# Side chains at the interface of a PhaE minibinder

The target is the poly(3-hydroxyalkanoate) polymerase subunit PhaE from Methanobrevibacter: MDGRLDIDSFEKAINGLNKNLYDVGALFQANMPLLASEASQAAKENCVNKMADRVDERLDSFRENYGYYNDFYEKLKENVKNDTIENPEEYDVFLEHASNTFPKYIDELGQTIDSLSGIPIRTEKFDSTMRELGSIIENFRFDFKRTLTVADVYKVQKEMKSQE

The starting design is a 74-residue minibinder: DRRRKRRVILAYFRSDEFWDEYFDGPEARAFQERQSSNGALLVQLERFAEIVLESDEDMTIDEIVALLERLAEE

A model of the two together, with the target as the first chain:
């Protein structure tokens, strides 16, 4: 493990997550007119079960996105923890940017999780699939928060070293 | 002296005790949810470092952990 940021894994994770979330959002938007209509309960339940099938097909892709983020995070953590950082300017730039942008992203992912449970038509399949997706997104939120906290540790470490 | 205390603080920041508590252990998710704002841990760590550095006594790792737990609870 070298002392560099794994920017490639970070970019793969973010780009993949954003694409998957966009596609799920489009799926929900396409089906909401039927769910809000005068259609029978049976037709609405069939609709959400088909939506669940489409989301289920994407769960491995969501897990892969998270795997890339976690790889990025673990390398960042180990280098800050063990003080094995190569090119501190790279870390300074990235972690300052994260501090400015991740709080909004964390909030948006929270809103996404909330919206997964907001659809009024419930089936066992739909609820199970949404719980799995919600869990993956919550893991992302946790890792984004942890990244910000690593940035805090990094700043204190730098300040203490500079006082020697 | 202050230099030795600074090195003890930096050694704690490398320790499994610190990283398990806030990042990797069973309490980490609860801690991350309780943070009130961006940079909140930074302020707590700076206060922690000042208290340790200004103490007349040498602090053990256990005493350091206890201090951080108190500061984190607010």
């Amino acid at each position: 493990m070298d002392g560099r940021l794994d920017i490639d894994s970070f970019e793969k994770a973010i780009n993949g997550l954003n694409k998957n979330l966009y596609d799920v959002g489009a799926l929900f938007q396409a089906n909401m007119p039927l769910l809000a209509s005068e259609a029978s309960q049976a037709a609405k339940e069939n609709c959400v079960n088909k939506m669940a099938d489409r989301v289920d097909e994407r769960l491995d892709s969501f897990r892969e996105n998270y795997g890339y983020y976690n790889d990025f995070y673990e390398k960042l953590k180990e280098n800050v923890k063990n003080d094995t950082i190569e090119n501190p300017e790279e870390y300074d730039v990235f972690l300052e940017h994260a501090s400015n942008t991740f709080p909004k992203y964390i909030d948006e992912l929270g809103q996404t999780i909330d919206s997964l449970s907001g659809i009024p038509i419930r089936t066992e399949k739909f609820d199970s699939t949404m719980r799995e997706l919600g869990s993956i997104i919550e893991n992302f939120r946790f890792d984004f928060k942890r990244t910000l906290t690593v940035a805090d540790v990094y700043k204190v470490q730098k300040e203490m070293k500079s006082q020697e | 002296d202050r230099r030795r205390k600074r090195r003890v603080i930096l050694a704690y920041f490398r320790s499994d005790e610190f990283w398990d508590e806030y990042f990797d252990g069973p309490e980490a998710r609860a801690f991350q949810e309780r943070q009130s704002s961006n940079g909140a841990l930074l302020v707590q760590l700076e206060r922690f470092a000042e208290i340790v550095l200004e103490s007349d006594e040498d602090m053990t790792i256990d005493e350091i952990v206890a201090l951080l737990e108190r500061l984190a609870e607010e």

The site is mostly helical. Target residues F142, T149, V150, V153, V156 and M160 form a largely nonpolar strip, bordered by charged residues such as K77, K81, D83 and R146.

All structures and binding changes here come from computation, and none is measured in the lab. Each step changes the binder and is compared with the baseline, the best design so far.

## 1. F13L

Binder F13, in helix 1, rests against target V156. Relative to the starting design, leucine raises the predicted affinity, and F13L enters the baseline. L13 touches the same valine, so the contacts alone do not explain the gain.

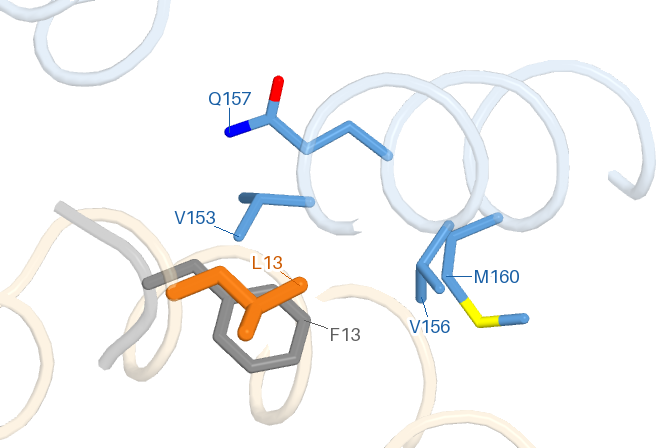
F13L, with the old side chain in gray, the new one in orange, and target V153, V156, Q157 and M160 in blue. Each close-up shows one of several predicted models, with close polar atoms joined by dashes; the text counts only contacts that most of the models share.

## 2. L41F

Binder L41, in helix 4, lies against target T149. According to the structural model, L41F greatly increases binding, and it is carried forward. F41 still meets T149, and binder L45 now reaches target D152. The broader ring may fill this space better and help seat helix 4.

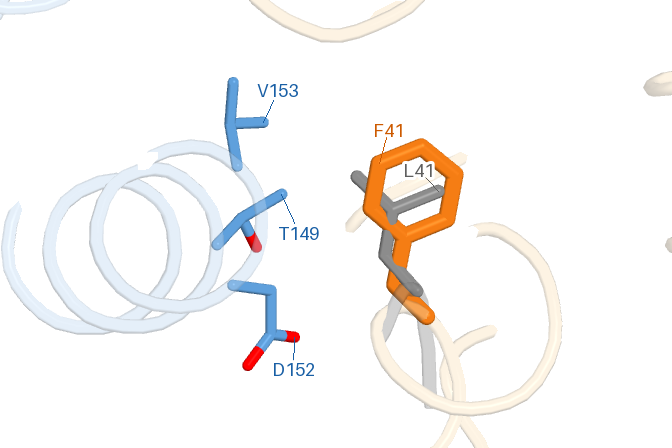
L41F beside target T149, D152 and V153.

## 3. F23E

Binder F23, in helix 2, covers target T149, V150 and V153, and its backbone hydrogen-bonds to R146. Bottom line on F23E: much poorer predicted binding. E23 forms salt bridges with target K77 and R146 and a hydrogen bond to Y73, but it leaves the nonpolar patch and the binder shifts. The polar contacts apparently cannot replace a buried ring.

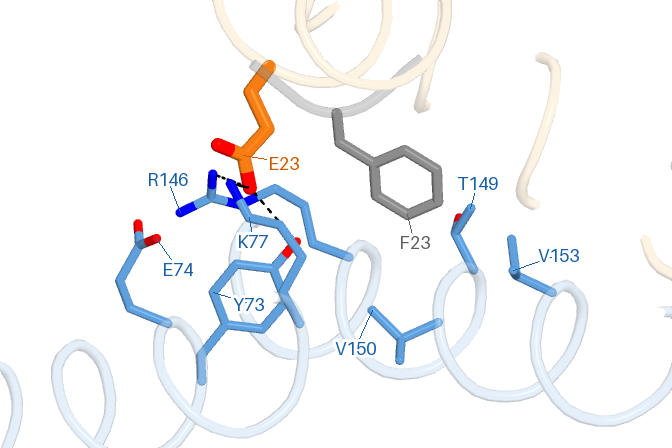
F23E among target Y73, K77, R146, T149, V150 and V153.

## 4. F23P

Proline now replaces the same ring over target T149, V150 and V153. The computed outcome is a large loss of binding. P23 touches only T149, and the backbone hydrogen bond to target R146 is gone. Lost nonpolar contact is a likely cause, and proline may also distort the helix.

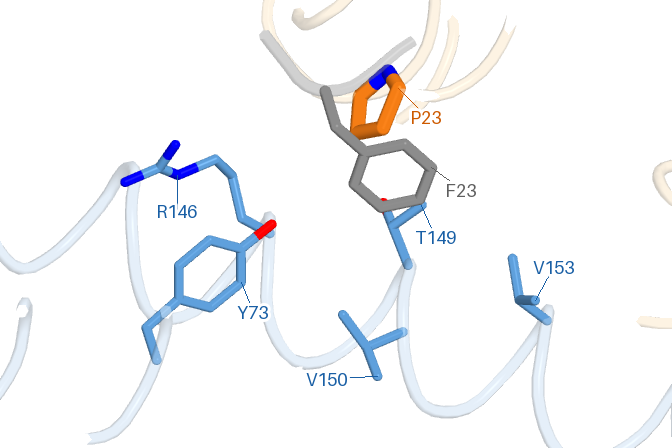
F23P near target R146, T149, V150 and V153.

## 5. P26E/Q32Y

Binder P26 sits in a loop with no lasting target contact. Q32, in helix 3, touches target F142, K145 and R146 and hydrogen-bonds to T149. Let's talk about the pair: it hurts predicted binding badly. Y32 keeps those partners and E26 gains none, so the contacts offer no clear explanation. Either tyrosine's bulk or a loop loosened by losing proline could be responsible.

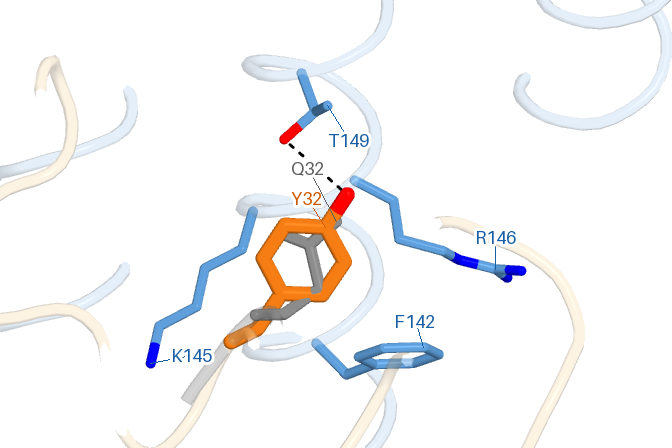
Q32Y with target F142, K145, R146 and T149.

## 6. R29M

Binder R29, in helix 3, hydrogen-bonds to target N139 and leans on F142. Note that R29M is expected to weaken the complex greatly. M29 holds neither partner, and the binder changes position. Arginine's long stem and polar tip may together anchor this end of the interface.

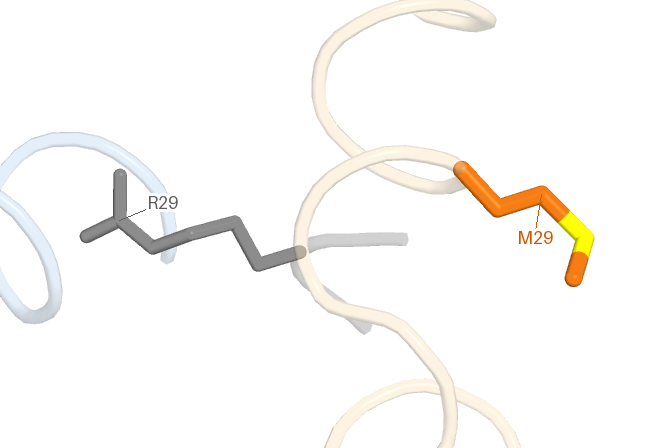
R29M, with the old binder laid onto the new pose and no target residue near enough to draw.

## 7. E21R/A72I

Consider E21R/A72I, in binder helices 2 and 5, where neither original residue steadily touches the target. Predicted affinity rises, and both changes join the baseline. The new residues make no steady contact either. A shift in charge or in the binder's own packing might help, but neither change can be credited alone.

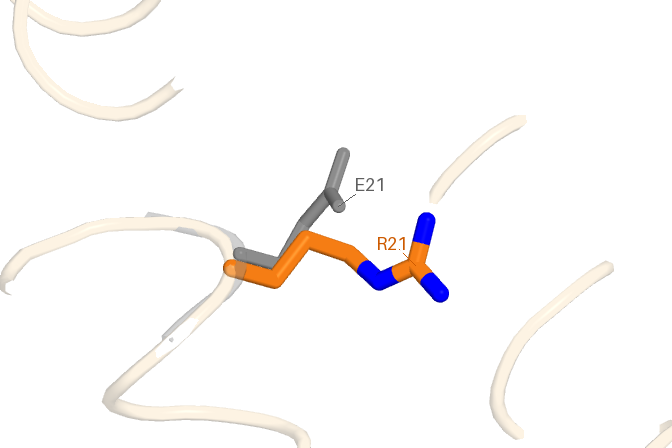
E21R, with no target residue near enough to draw.

## 8. R6L

Binder R6, in helix 1, touches target M160 and Q163 and hydrogen-bonds to the Q163 backbone. According to the model, R6L leaves binding essentially unaffected, so the baseline keeps R6. Leucine preserves the packing, and a new hydrogen bond from binder R2 to target Q163 may offset the lost one.

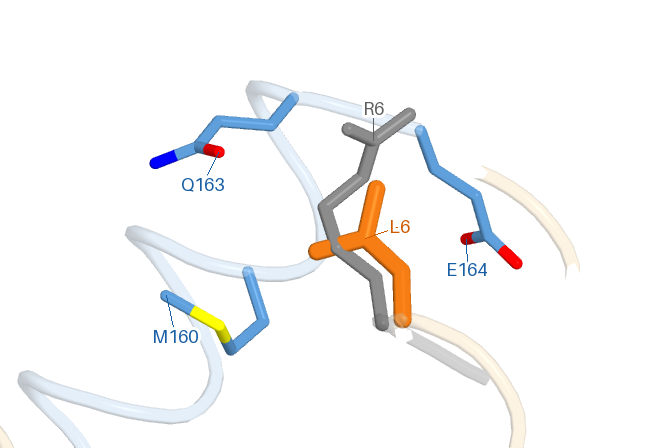
R6L beside target M160, Q163 and E164.

## 9. R29Q/Q32E

Binder R29 and Q32 both touch target F142, and they hydrogen-bond to N139 and T149, respectively. Bottom line on this pair: poorer predicted binding. E32 keeps the T149 bond, while Q29 stays on F142 but misses N139. Binder D24 also loses its salt bridge to target R146. Both losses may matter, and the two changes cannot be separated here.

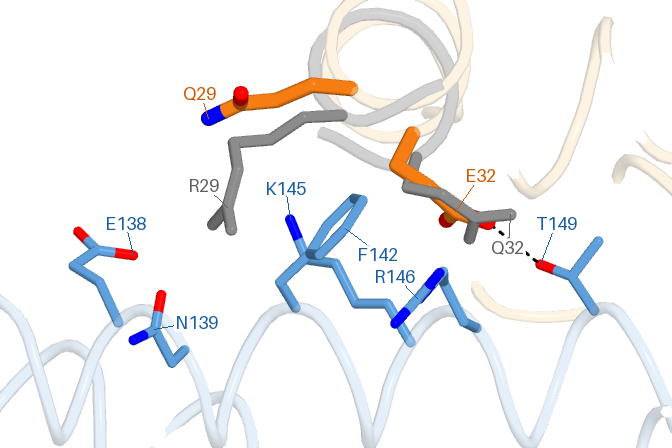
R29Q/Q32E with target N139, F142, K145, R146 and T149.

## 10. R3V/D16G

Binder R3, in helix 1, has no steady target partner, whereas D16, in helix 2, forms a salt bridge with target K81. The modelled outcome is a loss of binding. V3 remains out of contact, and G16 only grazes K81. The missing charge pair or glycine's flexibility could explain this, though R3V may contribute.

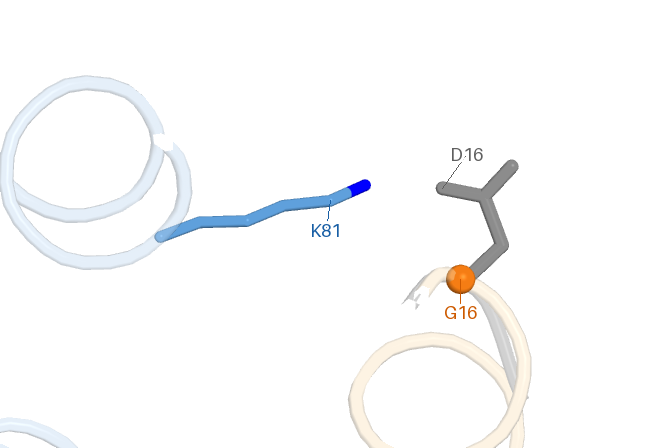
D16G next to target K81.

## 11. R14K

Binder R14, in helix 1, pairs with target D83 and lies near the like-charged K161. As for lysine here, it hardly changes predicted binding and is not kept. K14 retains the salt bridge, suggesting that either positive side chain serves.

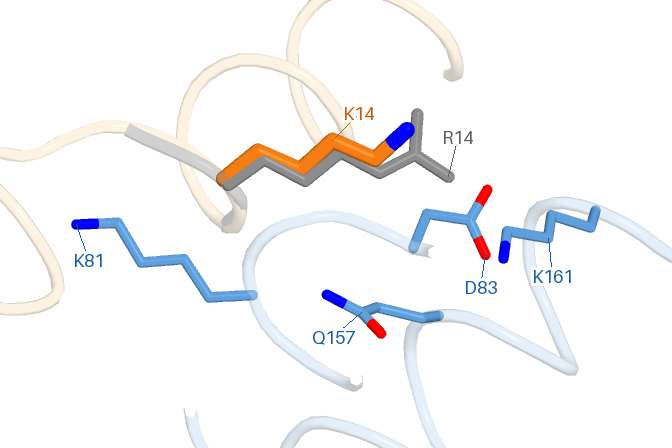
R14K among target K81, D83, Q157 and K161.

## 12. F23K/Q35Y

Binder F23 sits against target R146, T149, V150 and V153, while loop residue Q35 just brushes target K145. Note that F23K/Q35Y is expected to weaken the complex severely. K23 makes only glancing contact with R146, as does Y35 with T149. Uncovering the nonpolar patch is a plausible cause, as in steps 3 and 4, although the share due to Q35Y is unknown.

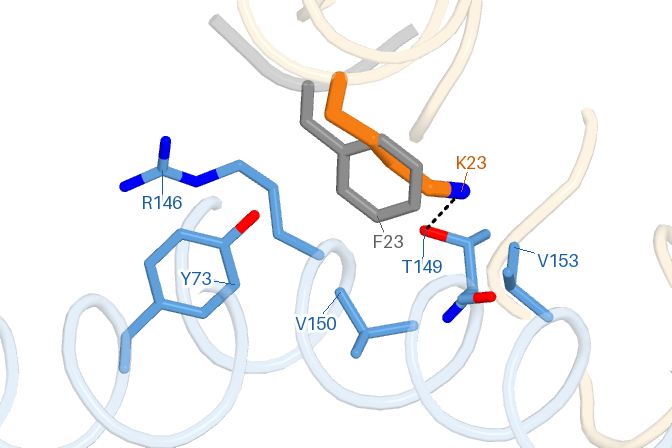
F23K near target R146, T149, V150 and V153.

## 13. Q32F

Consider Q32F, which replaces the binder glutamine that hydrogen-bonds to target T149 and, through its backbone, to K145. Relative to the baseline, predicted affinity is lowered. F32 lies against target F142, K145, R146 and T149 but makes neither bond. Tyrosine keeps hydrogen bonds in the unfavorable pair of step 5, so glutamine's slim shape may matter along with its polarity.

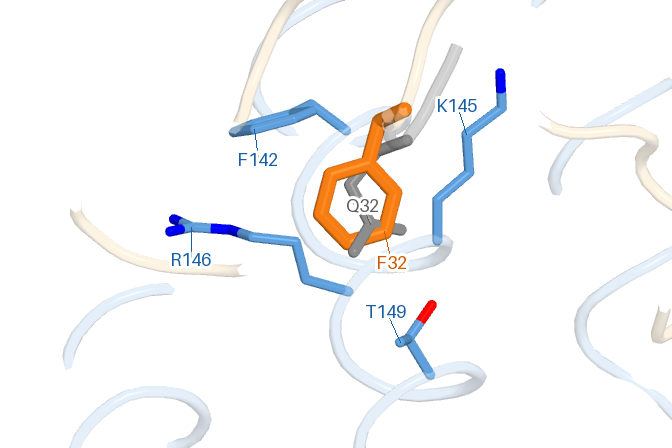
Q32F with target F142, K145, R146 and T149.

## 14. L42V

Binder L42, in helix 4, touches target D152 and K155, with a backbone hydrogen bond to D152. According to the model, L42V leaves binding about the same, and L42 stays. The shorter valine keeps both interactions with D152 but no longer reaches K155, which suggests that contact contributes little.

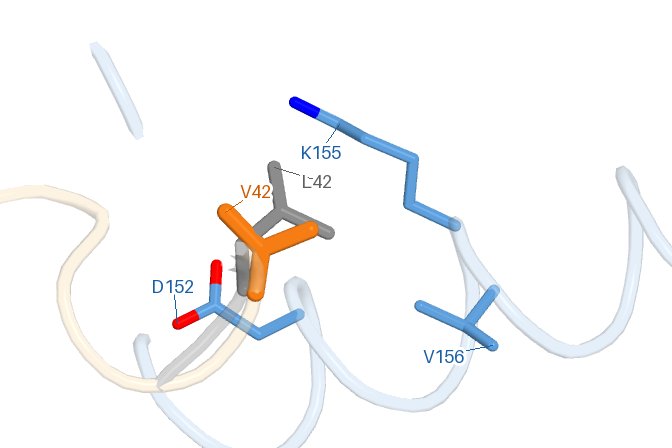
L42V beside target D152, K155 and V156.

## 15. S37E/F41L

Binder S37 is a loop residue without a steady target contact, and F41 rests on target T149 and D152. Bottom line on S37E/F41L: poorer computed binding. E37 finds no partner, L41 retains only T149, and binder L45 also loses D152. This mirrors step 2 and supports a role for the ring, though S37E is not tested alone.

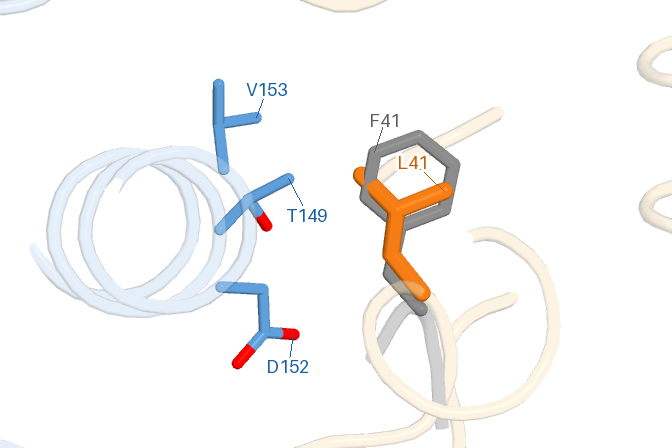
F41L beside target T149, D152 and V153.

## 16. L13Q/L42F

Binder L13 touches target V156, and L42 touches target D152 and K155. The predicted outcome is no real change in binding, so the baseline stands. Q13 only skims V156 and Q157, while F42 extends its reach to V156 and E159. Both positions may be tolerant, or a loss and a gain may cancel.

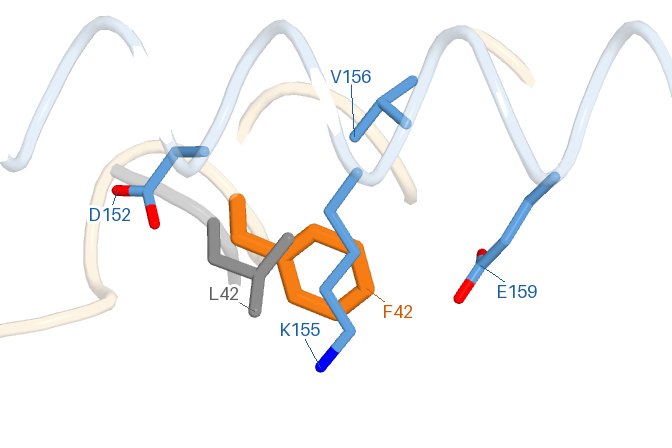
L42F with target D152, K155, V156 and E159.

## 17. F23Q/L42M

Binder F23 spans target R146, T149, V150 and V153, and L42 meets target D152 and K155. Taken together, these changes hurt predicted binding greatly. M42 reproduces leucine's contacts. Q23 hydrogen-bonds to target Y73 and R146 but loses both valines. Every replacement of F23 shares that loss, making it the likelier cause.

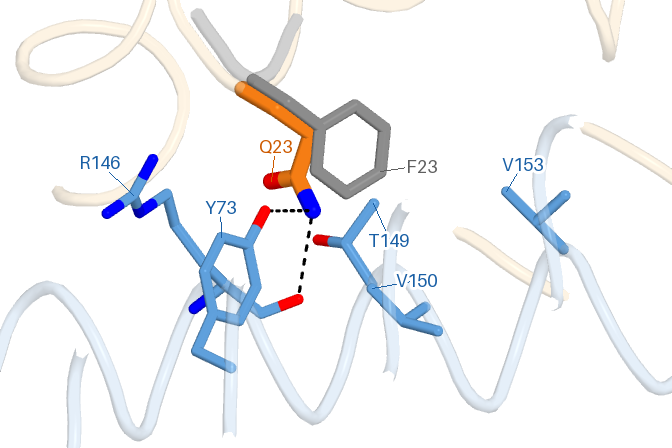
F23Q among target Y73, R146, T149, V150 and V153.

## 18. L42H

Histidine now replaces binder L42 against target D152 and K155. Note that L42H is expected to leave the complex about as stable, and it is not adopted. H42 keeps both partners and the backbone hydrogen bond to D152. That bond needs no particular side chain, which may explain the tolerance here.

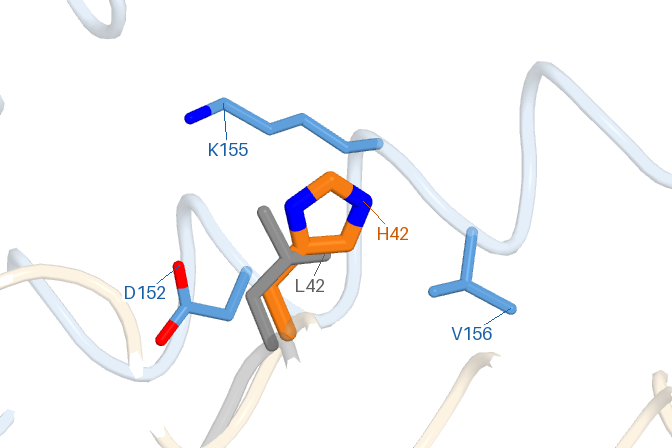
L42H beside target D152, K155 and V156.

## The best design and what the target wants

The best design carries F13L/E21R/L41F/A72I and is predicted to bind far better than the start: DRRRKRRVILAYLRSDEFWDRYFDGPEARAFQERQSSNGAFLVQLERFAEIVLESDEDMTIDEIVALLERLIEE

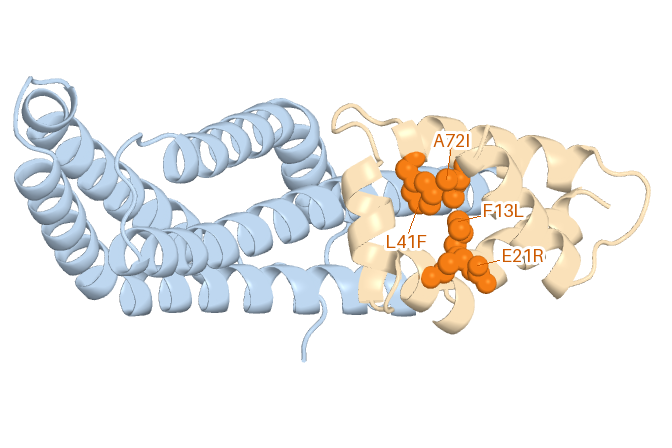
The final complex, with the target in pale blue, the binder in pale orange, and the side chains of F13L/E21R/L41F/A72I as orange spheres.

The predictions favor aromatic rings in the middle of the site: binder F23 over target T149, V150 and V153, and binder F41 against target T149 and D152. Near target V156, they prefer leucine to phenylalanine at binder position 13. Binder W19 and L45 also line the strip, but neither is varied.

Around this core, the predictions favor specific polar partners: binder R29 for target N139, binder Q32 for target T149, and probably binder D16 for target K81. They tolerate leucine at binder position 6, lysine at 14 and varied side chains at 42, and they favor E21R/A72I as a pair, away from the contact surface.

The changes they disfavor are polar residues or proline at binder position 23, methionine at 29, an aromatic ring at 32, and possibly glycine at 16. In these models, new hydrogen bonds and salt bridges do not make up for uncovering the target's nonpolar patch.